Biochemist: The target is a bacterial HTH merR-type domain-containing protein: MAYTNDKKLKIGEAAAFLGVTVQTLRNWEKSGKLAAQKSEGGHRYYFQKDLERFTVDLPSLGLAWASSAQLPQIPQEYYCERQDRFTSRLEKMALQLLHAGVVGRDMASLLTAVVGEIGDNSFMHNVGNWPDVHGIFFAYDIGKRMIVLADRGQGVRATLSRVRPQIATDTEALRIAFTEIVSGRAPEKRGNGLKVVRRIVERGSITLLFRSGVARVLYPQKSSSLIVETATDNIRGTYAVITF

The starting nanobody is: QVQLVESGGGLVQPGGSLRLSCAASGFEFIVYGMNWVRQPPGKGLEWVSGINGISEKKTYADSVEGRFTIIRDNDKKMVYLQMTSLKTEDTAVYYCAKDRFPGYVFGELLGGVKSEGQGTQVTVSS

This is the structural model for those sequences.
């Protein structure tokens, strides 16, 4: 009874319910992803039951960003073309984590550091050399305790090979990126971001899946062990899923 | 080229069970939501169930919730519909359908979901 006769939500309420902007809902209507209903007065509304059955699968959308030949359409709020937009969005995430009360201050700081290092690596290693699309996909759902980053960059093996040309596989590249201090012609202080990620995630409160090429790194919750394995599908850039 | 091949239909008595299968190929399976839709005799398509790609969140039409279970196997690129407590009103041709956009599932909002398969007939009769 309640769900079938329940709420009609105006566009602002529907946007809040879905965790997106009003502009995203208008874009979805134009593209045919999610249509609004019209009242007799011509005002747009949505049934809450319809919104409950519509979902955005952030891990799938991020993977499609990183791997699909044709770039998927995504909400504009998930796209960070430049590093300053990424930094601004990261600061907003940190504040939202604290405001929601889902995690304490220490955890919010650790999550912000992990996300910051991963996103900064995407920009740092691809500036001036983005193969097709500049910037990164960065999206999160605090209620589901999930954060996703993805880029269409050169990938870990390609960028590490510039300072370690003997790297033979993607799995070797990811192991080096997470475990070894890498020196080279670039400033050495910029090559250690994923080691910071490793140190934080190894404390066992954060789960990380990180992919590049045909390799992936897993940090399961409650485990301090790095797992590096071969995946079957290739990703040119990088893809990360963080749960907390 | 997207291909969806349904199987597993048949004749069953009320209260019985069936498991439908859908083999998918020709697209990046894991990033798309997948759906079952059905067409009862002399009627239009009606949405039955959907499942997200990576997150695997499941949704069901009210008429089948509690009786049907949607399952996917991303390694084998398969979708299943486990049907139990079948009723005569479940008689239909069942189709597997891919969502149009990666990263989204469009439950009852599926105006225009493209059916790619030939379907599989389920007949529930005494």
């Amino acid at each position: 009874m309640a769900y079938t006769n329940d709420k009609k939500l105006k566009i602002g309420e529907a946007a809040a319910f879905l965790g997106v902007t009003v502009q995203t809902l208008r874009n979805w209507e134009k593209s045919g992803k999610l249509a609004a209903q019209k009242s007799e007065g011509g005002h747009r509304y949505y049934f809450q039951k319809d919104l409950e059955r519509f979902t955005v699968d952030l891990p799938s959308l991020g993977l499609a960003w990183a791997s699909s030949a044709q770039l998927p359409q995504i909400p504009q709020e998930y796209y960070c073309e430049r590093q300053d937009r990424f930094t601004s969005r990261l600061e907003k995430m940190a504040l939202q984590l604290l405001h929601a009360g889902v995690v304490g201050r220490d955890m919010a700081s650790l999550l912000t550091a992990v996300v910051g290092e991963i996103g900064d690596n995407s920009f740092m290693h691809n500036v001036g050399n983005w193969p097709d699309v500049h910037g990164i996909f960065f999206a999160y759902d605090i209620g589901k305790r999930m954060i996703v980053l993805a880029d269409r960059g050169q990938g870990v093996r390609a960028t590490l090979s510039r300072v370690r040309p003997q790297i033979a596989t993607d799995t070797e590249a990811l192991r080096i990126a997470f475990t070894e201090i890498v020196s080279g012609r670039a400033p050495e202080k910029r090559g250690n971001g994923l080691k910071v990620v490793r140190r934080i995630v190894e404390r066992g409160s954060i789960t990380l899946l990180f992919r590049s090429g045909v390799a992936r790194v897993l940090y399961p919750q409650k485990s301090s062990s790095l797992i590096v394995e071969t995946a079957t599908d290739n990703i040119r850039g990088t893809y990360a899923v963080i749960t907390f | 080229q997207v291909q969806l091949v349904e199987s597993g239909g048949g004749l069953v008595q009320p209260g019985g069970s069936l498991r439908l299968s859908c083999a998918a190929s020709g697209f990046e399976f894991i990033v798309y939501g997948m759906n079952w839709v059905r067409q009862p005799p002399g009627k239009g398509l009606e949405w039955v169930s959907g499942i997200n790609g990576i997150s695997e969140k499941k949704t069901y039409a009210d008429s089948v919730e509690g009786r049907f279970t949607i399952i996917r196997d991303n390694d084998k690129k398969m979708v299943y519909l486990q049907m139990t407590s079948l009723k005569t009103e479940d008689t239909a041709v069942y189709y597997c359908a891919k969502d149009r956009f990666p990263g989204y599932v469009f439950g009852e909002l599926l105006g225009g979901v493209k059916s790619e398969g030939q379907g599989t007939q389920v007949t529930v009769s005494s």

How does it sit?

Structural biologist: All the structures and binding outcomes here are computed predictions rather than measurements. Numbering runs sequentially along each chain, without an antibody scheme. Binder residues 53 to 55 and Gly103 hydrogen-bond to target Asp57, while binder Tyr104 lies against a largely hydrophobic patch around target Trp28 and Phe54. On the flanks, binder Glu28 hydrogen-bonds to target Ser67 and Ser68, and binder Asp62 and Glu108 form salt bridges with target Arg53.

Biochemist: Binder Gly103 shares a backbone hydrogen bond with target Asp57. If we introduce Gly103Ile, should we expect improvement?

Structural biologist: No, expect a steep decline. No reliable pose emerges, perhaps because such a close backbone approach leaves no room for a branched side chain.

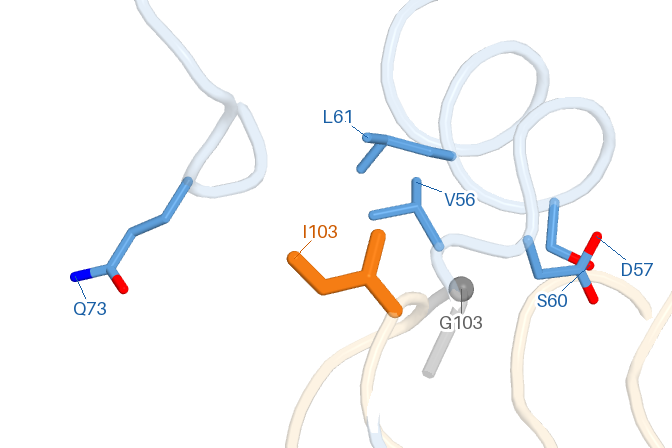
Gly103Ile near target Val56, Asp57 and Leu61, with the old side chain gray, the new one orange and target residues blue. Only one of the repeated predictions is pictured each time, with dashes for its possible hydrogen bonds; the text follows the consensus of the predictions, so the two can differ.

Biochemist: The backbone of binder Ile30 hydrogen-bonds to target Ser60. Is Ile30Glu a neutral change?

Structural biologist: No, it's predicted to be highly beneficial, and this variant becomes the parent sequence. Glu30 rests against target Leu63 and forms a salt bridge with target Arg211. That pairing apparently outweighs repulsion from the target's nearby Asp233.

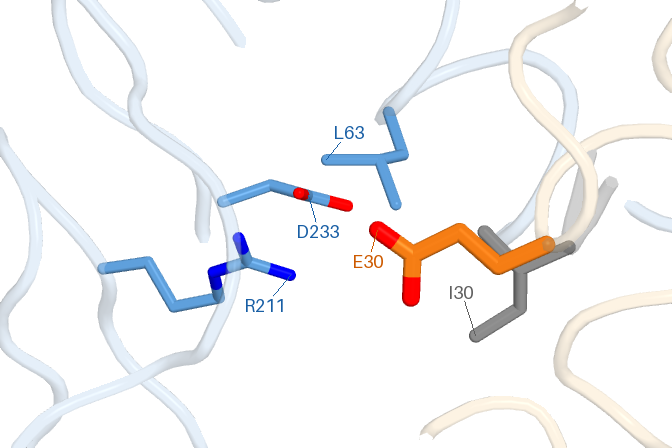
Ile30Glu beside target Leu63, Arg211 and Asp233.

Biochemist: Binder Gly53 and Ile54 make backbone hydrogen bonds to target Asp57. Ile54 also contacts target Pro59, Ser60 and Leu63, and binder Pro102 meets target Ala64. Is Gly53Leu/Ile54Tyr/Pro102Asp an upgrade?

Structural biologist: No, a major predicted downgrade, with no dependable placement. Added bulk near target Asp57 could be responsible, but the three effects can't be separated.

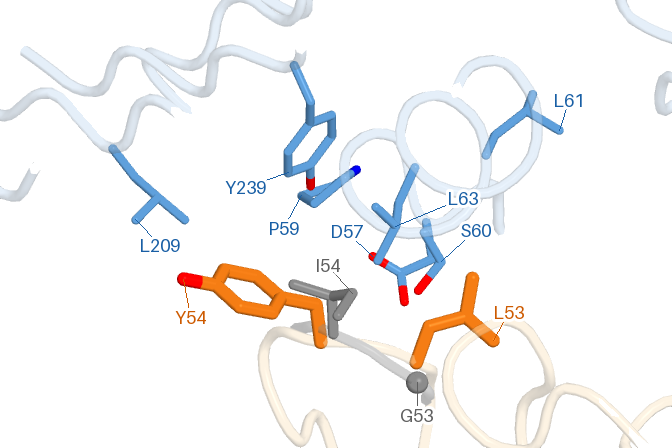
Gly53Leu and Ile54Tyr overlaid on the parent pose, near target Asp57, Pro59 and Leu63.

Biochemist: Binder Tyr104 nestles against target Trp28, Lys33, Phe54, Val56 and Leu61. Would Tyr104Arg bind less well than the parent sequence?

Structural biologist: Yes, far less well in the prediction. Arginine only grazes target Thr55. Binder Lys57 and Glu65 gain salt bridges to target Glu52 and Lys49, but binder Phe101 leaves target Lys33, and binder Glu108 loses its bridge to target Arg53. A flexible, charged side chain seems a poor replacement for a ring on this patch.

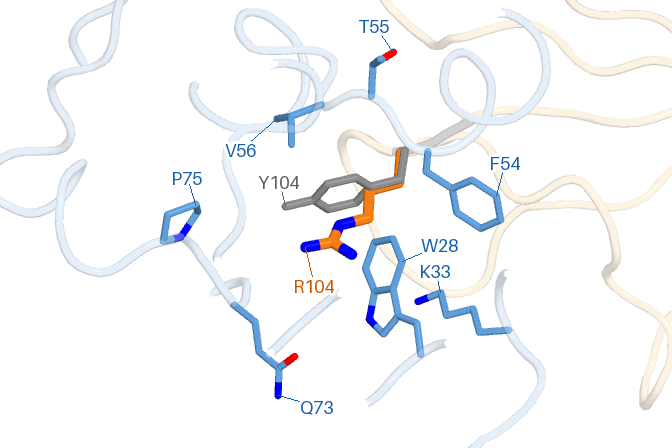
Tyr104Arg with target Trp28, Lys33, Phe54 and Thr55.

Biochemist: Next to that ring, binder Val105 pairs backbones with target Thr55, and binder Leu109 touches target Asp50. What's the verdict on Tyr104Gly/Val105Ser/Leu109Asn?

Structural biologist: Unfavorable, with weaker predicted binding. The pose shifts, Gly104 and Ser105 only brush the target, and Asn109 makes no lasting contact. Losing the ring's packing plausibly contributes, though it isn't isolated here.

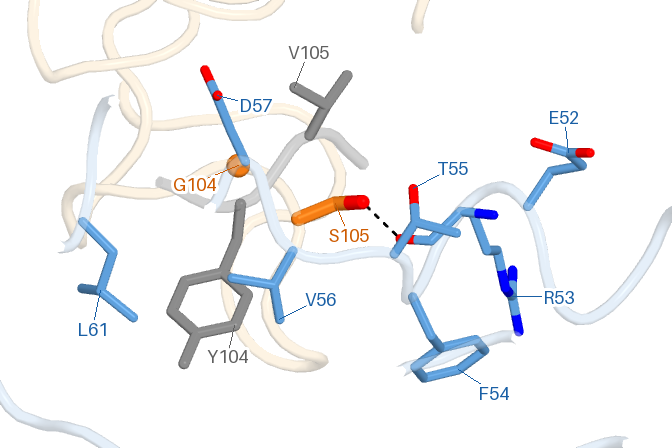
Tyr104Gly and Val105Ser near target Arg53, Phe54, Thr55 and Asp57.

Biochemist: Hypothetically, would Tyr104Asp, replacing the same ring on the target's Trp28 patch, make binding worse or better?

Structural biologist: Much worse, as modelled, and the binder finds no convincing position. Aspartate is short and costly to strip of water, which probably makes it ill-suited to a hydrophobic surface.

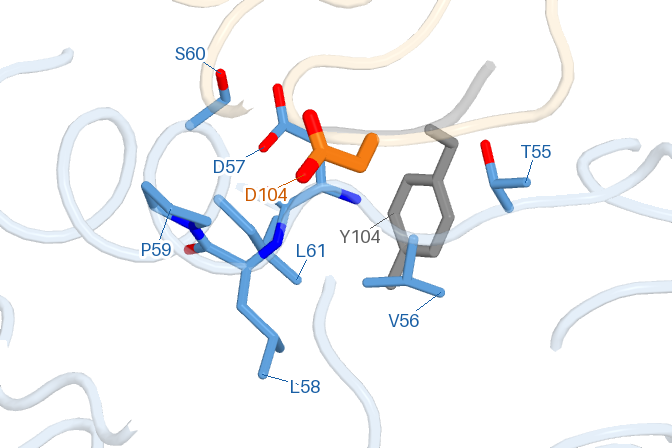
Tyr104Asp overlaid on the parent pose, near target Val56, Asp57 and Leu61.

Biochemist: Binder Glu30 contacts target Leu63 and Arg211. If we introduce Glu30Asp, should we expect improvement?

Structural biologist: No, expect a large decline, with no trustworthy pose. Aspartate keeps the charge but is one carbon shorter, so it may miss target Arg211. That can't be the whole explanation, since the starting isoleucine docks without this salt bridge.

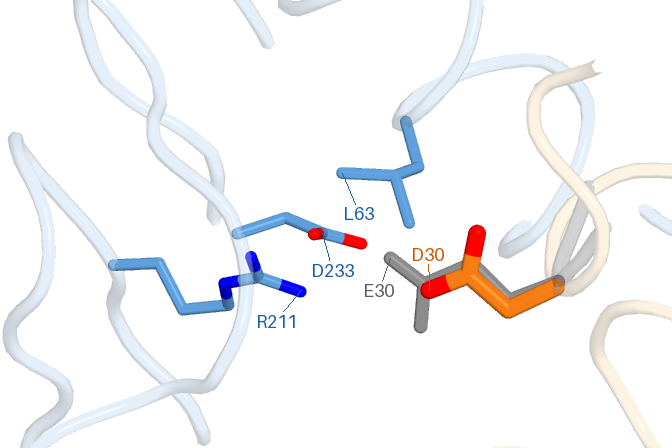
Glu30Asp overlaid on the parent pose, beside target Leu63, Arg211 and Asp233.

Biochemist: Binder Phe101 leans on target Lys33. Is Phe101Trp neutral for binding?

Structural biologist: No, it's predicted to be strongly detrimental. The binder adopts a different pose, with Trp101 against target Gly116 and Asp120. The larger ring may not fit the original site.

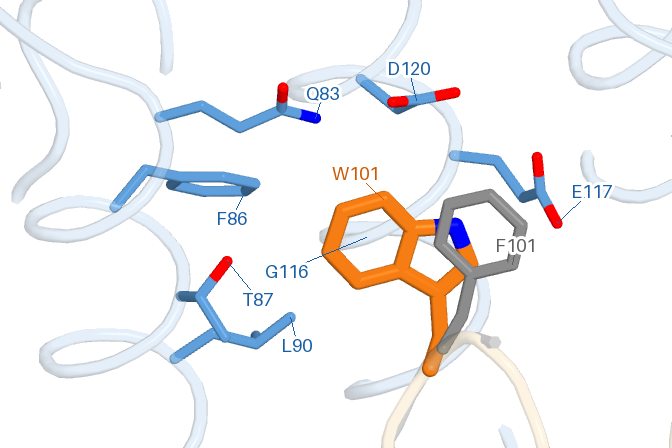
Phe101Trp near target Gly116 and Asp120, with the parent binder overlaid on the variant's pose.

Biochemist: In the parent sequence, Asn52 sits against target Asp57. Is Asn52His an upgrade?

Structural biologist: No, a severe computed downgrade that leaves the binding mode uncertain. Histidine's ring might crowd the hydrogen bonds around that aspartate.

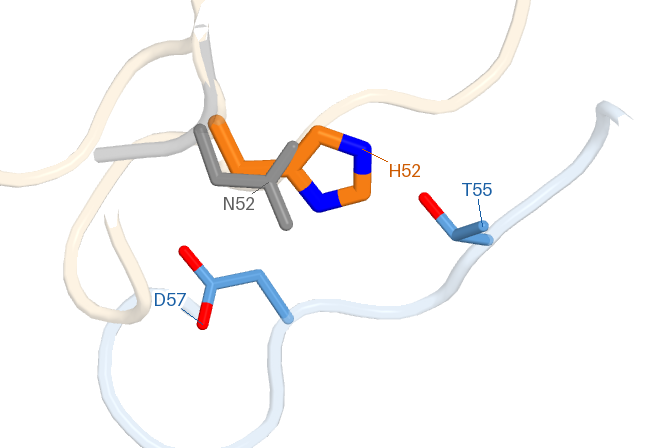
Asn52His overlaid on the parent pose, beside target Thr55 and Asp57.

Biochemist: Binder Pro102 rests on target Ala64. Would Pro102Trp bind less well than the parent sequence?

Structural biologist: Yes, it's expected to bind far less well, and no clear pose results. Proline is compact and restrains the backbone, so tryptophan could both loosen the loop and collide with the target.

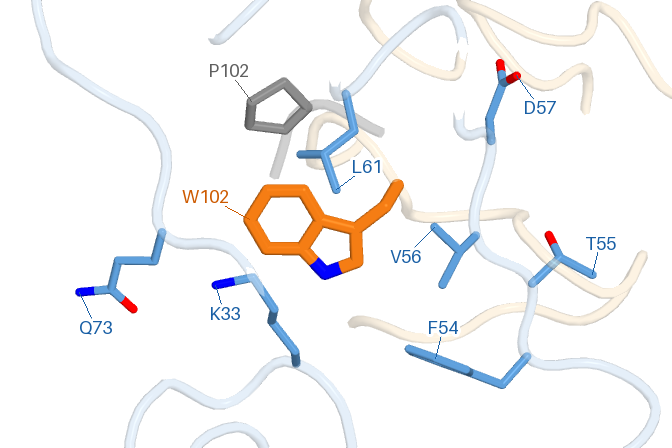
Pro102Trp overlaid on the parent pose, near target Lys33, Val56 and Leu61.

Biochemist: Binder Asn52 touches target Asp57, binder Ser55 hydrogen-bonds to it, and binder Tyr104 covers the hydrophobic patch. What's the verdict on Asn52Thr/Ser55Gly/Tyr104Phe?

Structural biologist: Unfavorable: modelled binding weakens. Thr52 and Phe104 keep their predecessors' contacts, but Gly55 loses hold, and binder Ile54 loses its backbone bonds to target Asp57 and Ser60. I suspect this thinner network costs more than a new salt bridge from binder Lys77 to target Asp233 returns.

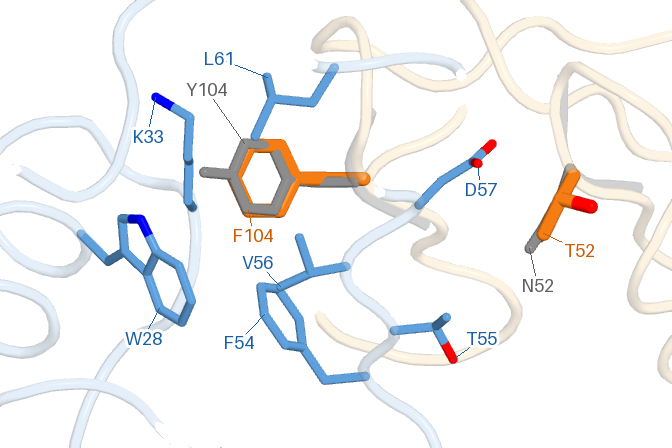
Asn52Thr and Tyr104Phe with target Trp28, Phe54 and Asp57.

Biochemist: Take binder Asn52 and Tyr104 again, on target Asp57 and the patch, plus binder Leu109 on target Asp50. Would Asn52Ser/Tyr104Phe/Leu109Arg make binding worse or better?

Structural biologist: Better, by prediction, and this becomes the parent sequence, retaining Glu30. Ser52 hydrogen-bonds to target Asp57, Arg109 forms a salt bridge with target Asp50, and Phe104 keeps the patch contacts except target Leu61. Binder Thr59 also meets target Arg53. Giving both aspartates polar partners probably helps, although no single substitution can take the credit.

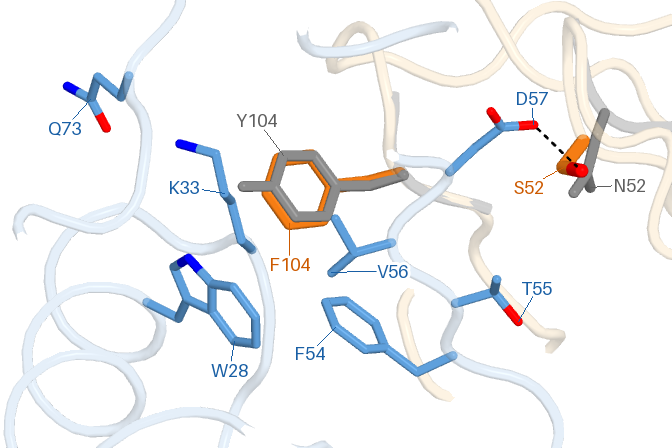
Asn52Ser and Tyr104Phe with target Trp28, Lys33, Phe54 and Asp57.

Biochemist: Binder Glu30 pairs with target Arg211, binder Arg100 skims target Gly32, and binder Pro102 meets target Ala64. Should we expect Glu30Asp/Arg100Ser/Pro102Tyr to improve things?

Structural biologist: No, expect a sharp decline, without a credible docking position. Aspartate at 30 and a large ring at 102 each fare badly alone in earlier variants, so either could contribute.

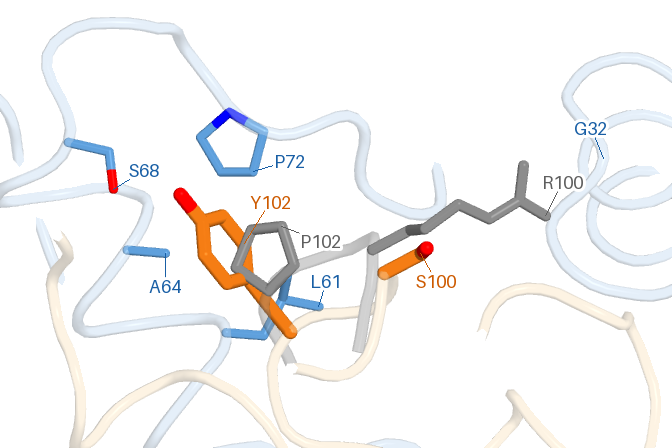
Arg100Ser and Pro102Tyr overlaid on the parent pose, near target Gly32, Leu61 and Ala64.

Biochemist: Binder Gly53 bonds to target Asp57, binder Lys57 lies against target Thr55, and binder Gly107 lightly contacts target Arg53. Is Gly53Phe/Lys57Ala/Gly107Ala a neutral change?

Structural biologist: No, it's computed to be very detrimental, with no well-defined complex. Phenylalanine may distort the turn beside target Asp57, but there are no dependable contacts to confirm that.

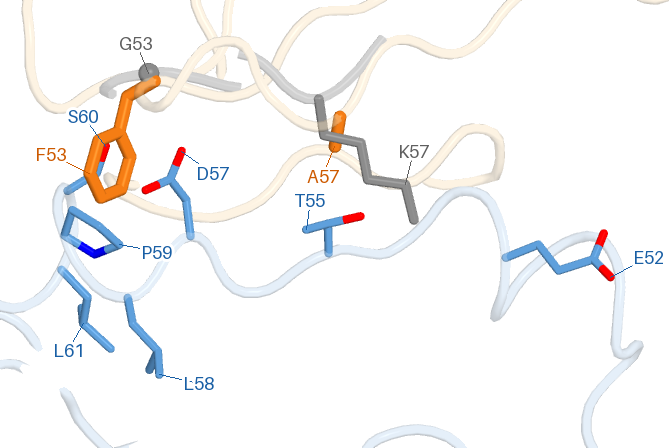
Gly53Phe and Lys57Ala overlaid on the parent pose, near target Thr55, Asp57 and Ser60.

Biochemist: Binder Ile54 fits against target Pro59, Ser60 and Leu63, and binder Pro102 against target Ala64, while binder Leu110 has no regular partner. Is Ile54Asn/Pro102Thr/Leu110Glu an upgrade?

Structural biologist: No, the prediction is a large downgrade, with the pose unresolved. All three substitutions add polarity, and losing nonpolar packing at 54 or 102 is one possible cause.

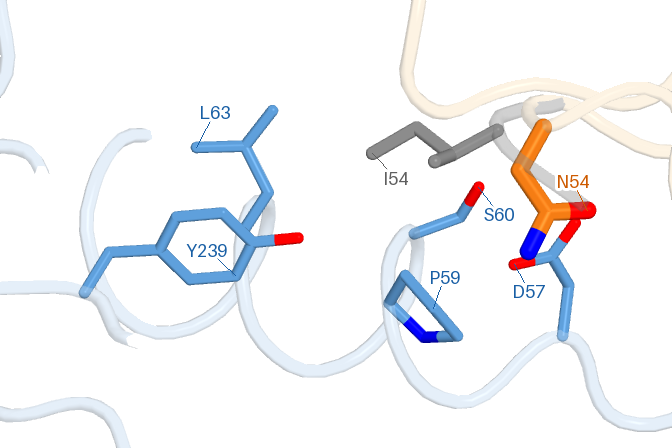
Ile54Asn overlaid on the parent pose, near target Pro59, Ser60 and Leu63.

Biochemist: Binder Val31 touches target Leu63 and shares target Ala64 with binder Pro102, while binder Leu110 stays largely free. Would Val31Ile/Pro102Ala/Leu110Trp bind less well than the parent sequence?

Structural biologist: Yes, less well, as modelled. Ile31 adds contact with target Ser60, but Ala102 only grazes target Leu61 and Ala64, and Trp110 finds no stable partner. The loss of proline's packing and rigidity may outweigh the extra contact.

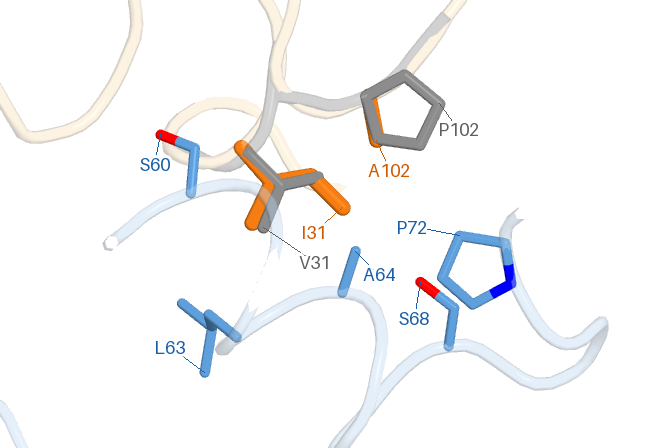
Val31Ile and Pro102Ala beside target Ser60, Leu63 and Ala64.

Biochemist: Binder Gly103 still pairs backbones with target Asp57. What's the verdict on Gly103Lys?

Structural biologist: Unfavorable, with far weaker predicted binding and no settled pose, despite a charge opposite to the aspartate's. Together with the isoleucine variant, this suggests a need for glycine's small size or backbone freedom.

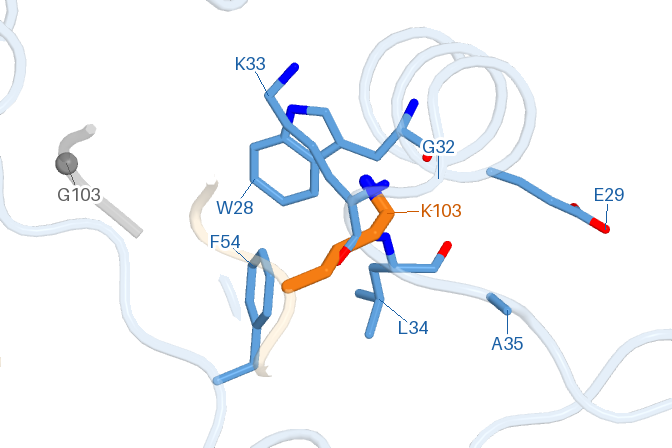
Gly103Lys overlaid on the parent pose, near target Trp28, Lys33 and Phe54.

Biochemist: Which variant ranks highest overall?

Structural biologist: Ile30Glu/Asn52Ser/Tyr104Phe/Leu109Arg, which has a confidently modelled interface and is predicted to bind far better than the start. Its sequence is: QVQLVESGGGLVQPGGSLRLSCAASGFEFEVYGMNWVRQPPGKGLEWVSGISGISEKKTYADSVEGRFTIIRDNDKKMVYLQMTSLKTEDTAVYYCAKDRFPGFVFGERLGGVKSEGQGTQVTVSS

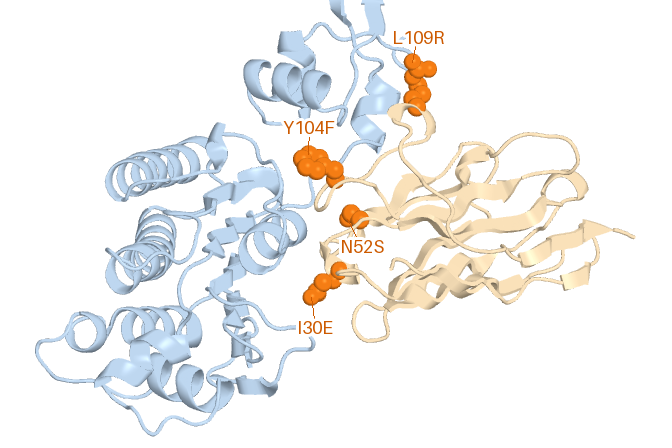
The whole final complex, target pale blue and binder pale orange, with side chains that differ from the start as orange spheres.

Biochemist: So what does this target want from a binder?

Structural biologist: The predictions favor a hydrogen-bond network around target Asp57, supplied by binder Ser52, Gly53, Ile54, Ser55 and Gly103, with binder Val105 pairing backbones with target Thr55. Beside it, they favor phenylalanine or tyrosine at binder 104 to cover target Trp28, Lys33, Phe54 and Val56. Nonpolar Val31, Ile54 and Pro102 on the binder fit the target helix carrying Leu63 and Ala64.

Around that core, they favor complementary charges with enough reach: glutamate at binder 30 for target Arg211, and probably arginine at binder 109 for target Asp50. The evidence for binder Arg109 and Ser52 comes only from a combined variant.

On the binder, they argue against charged replacements for the ring at 104, bulky replacements for Gly103 or Pro102, histidine at 52, tryptophan at 101 and aspartate at 30. Combined variants also caution against enlarging Gly53 or removing the Ser55 side chain.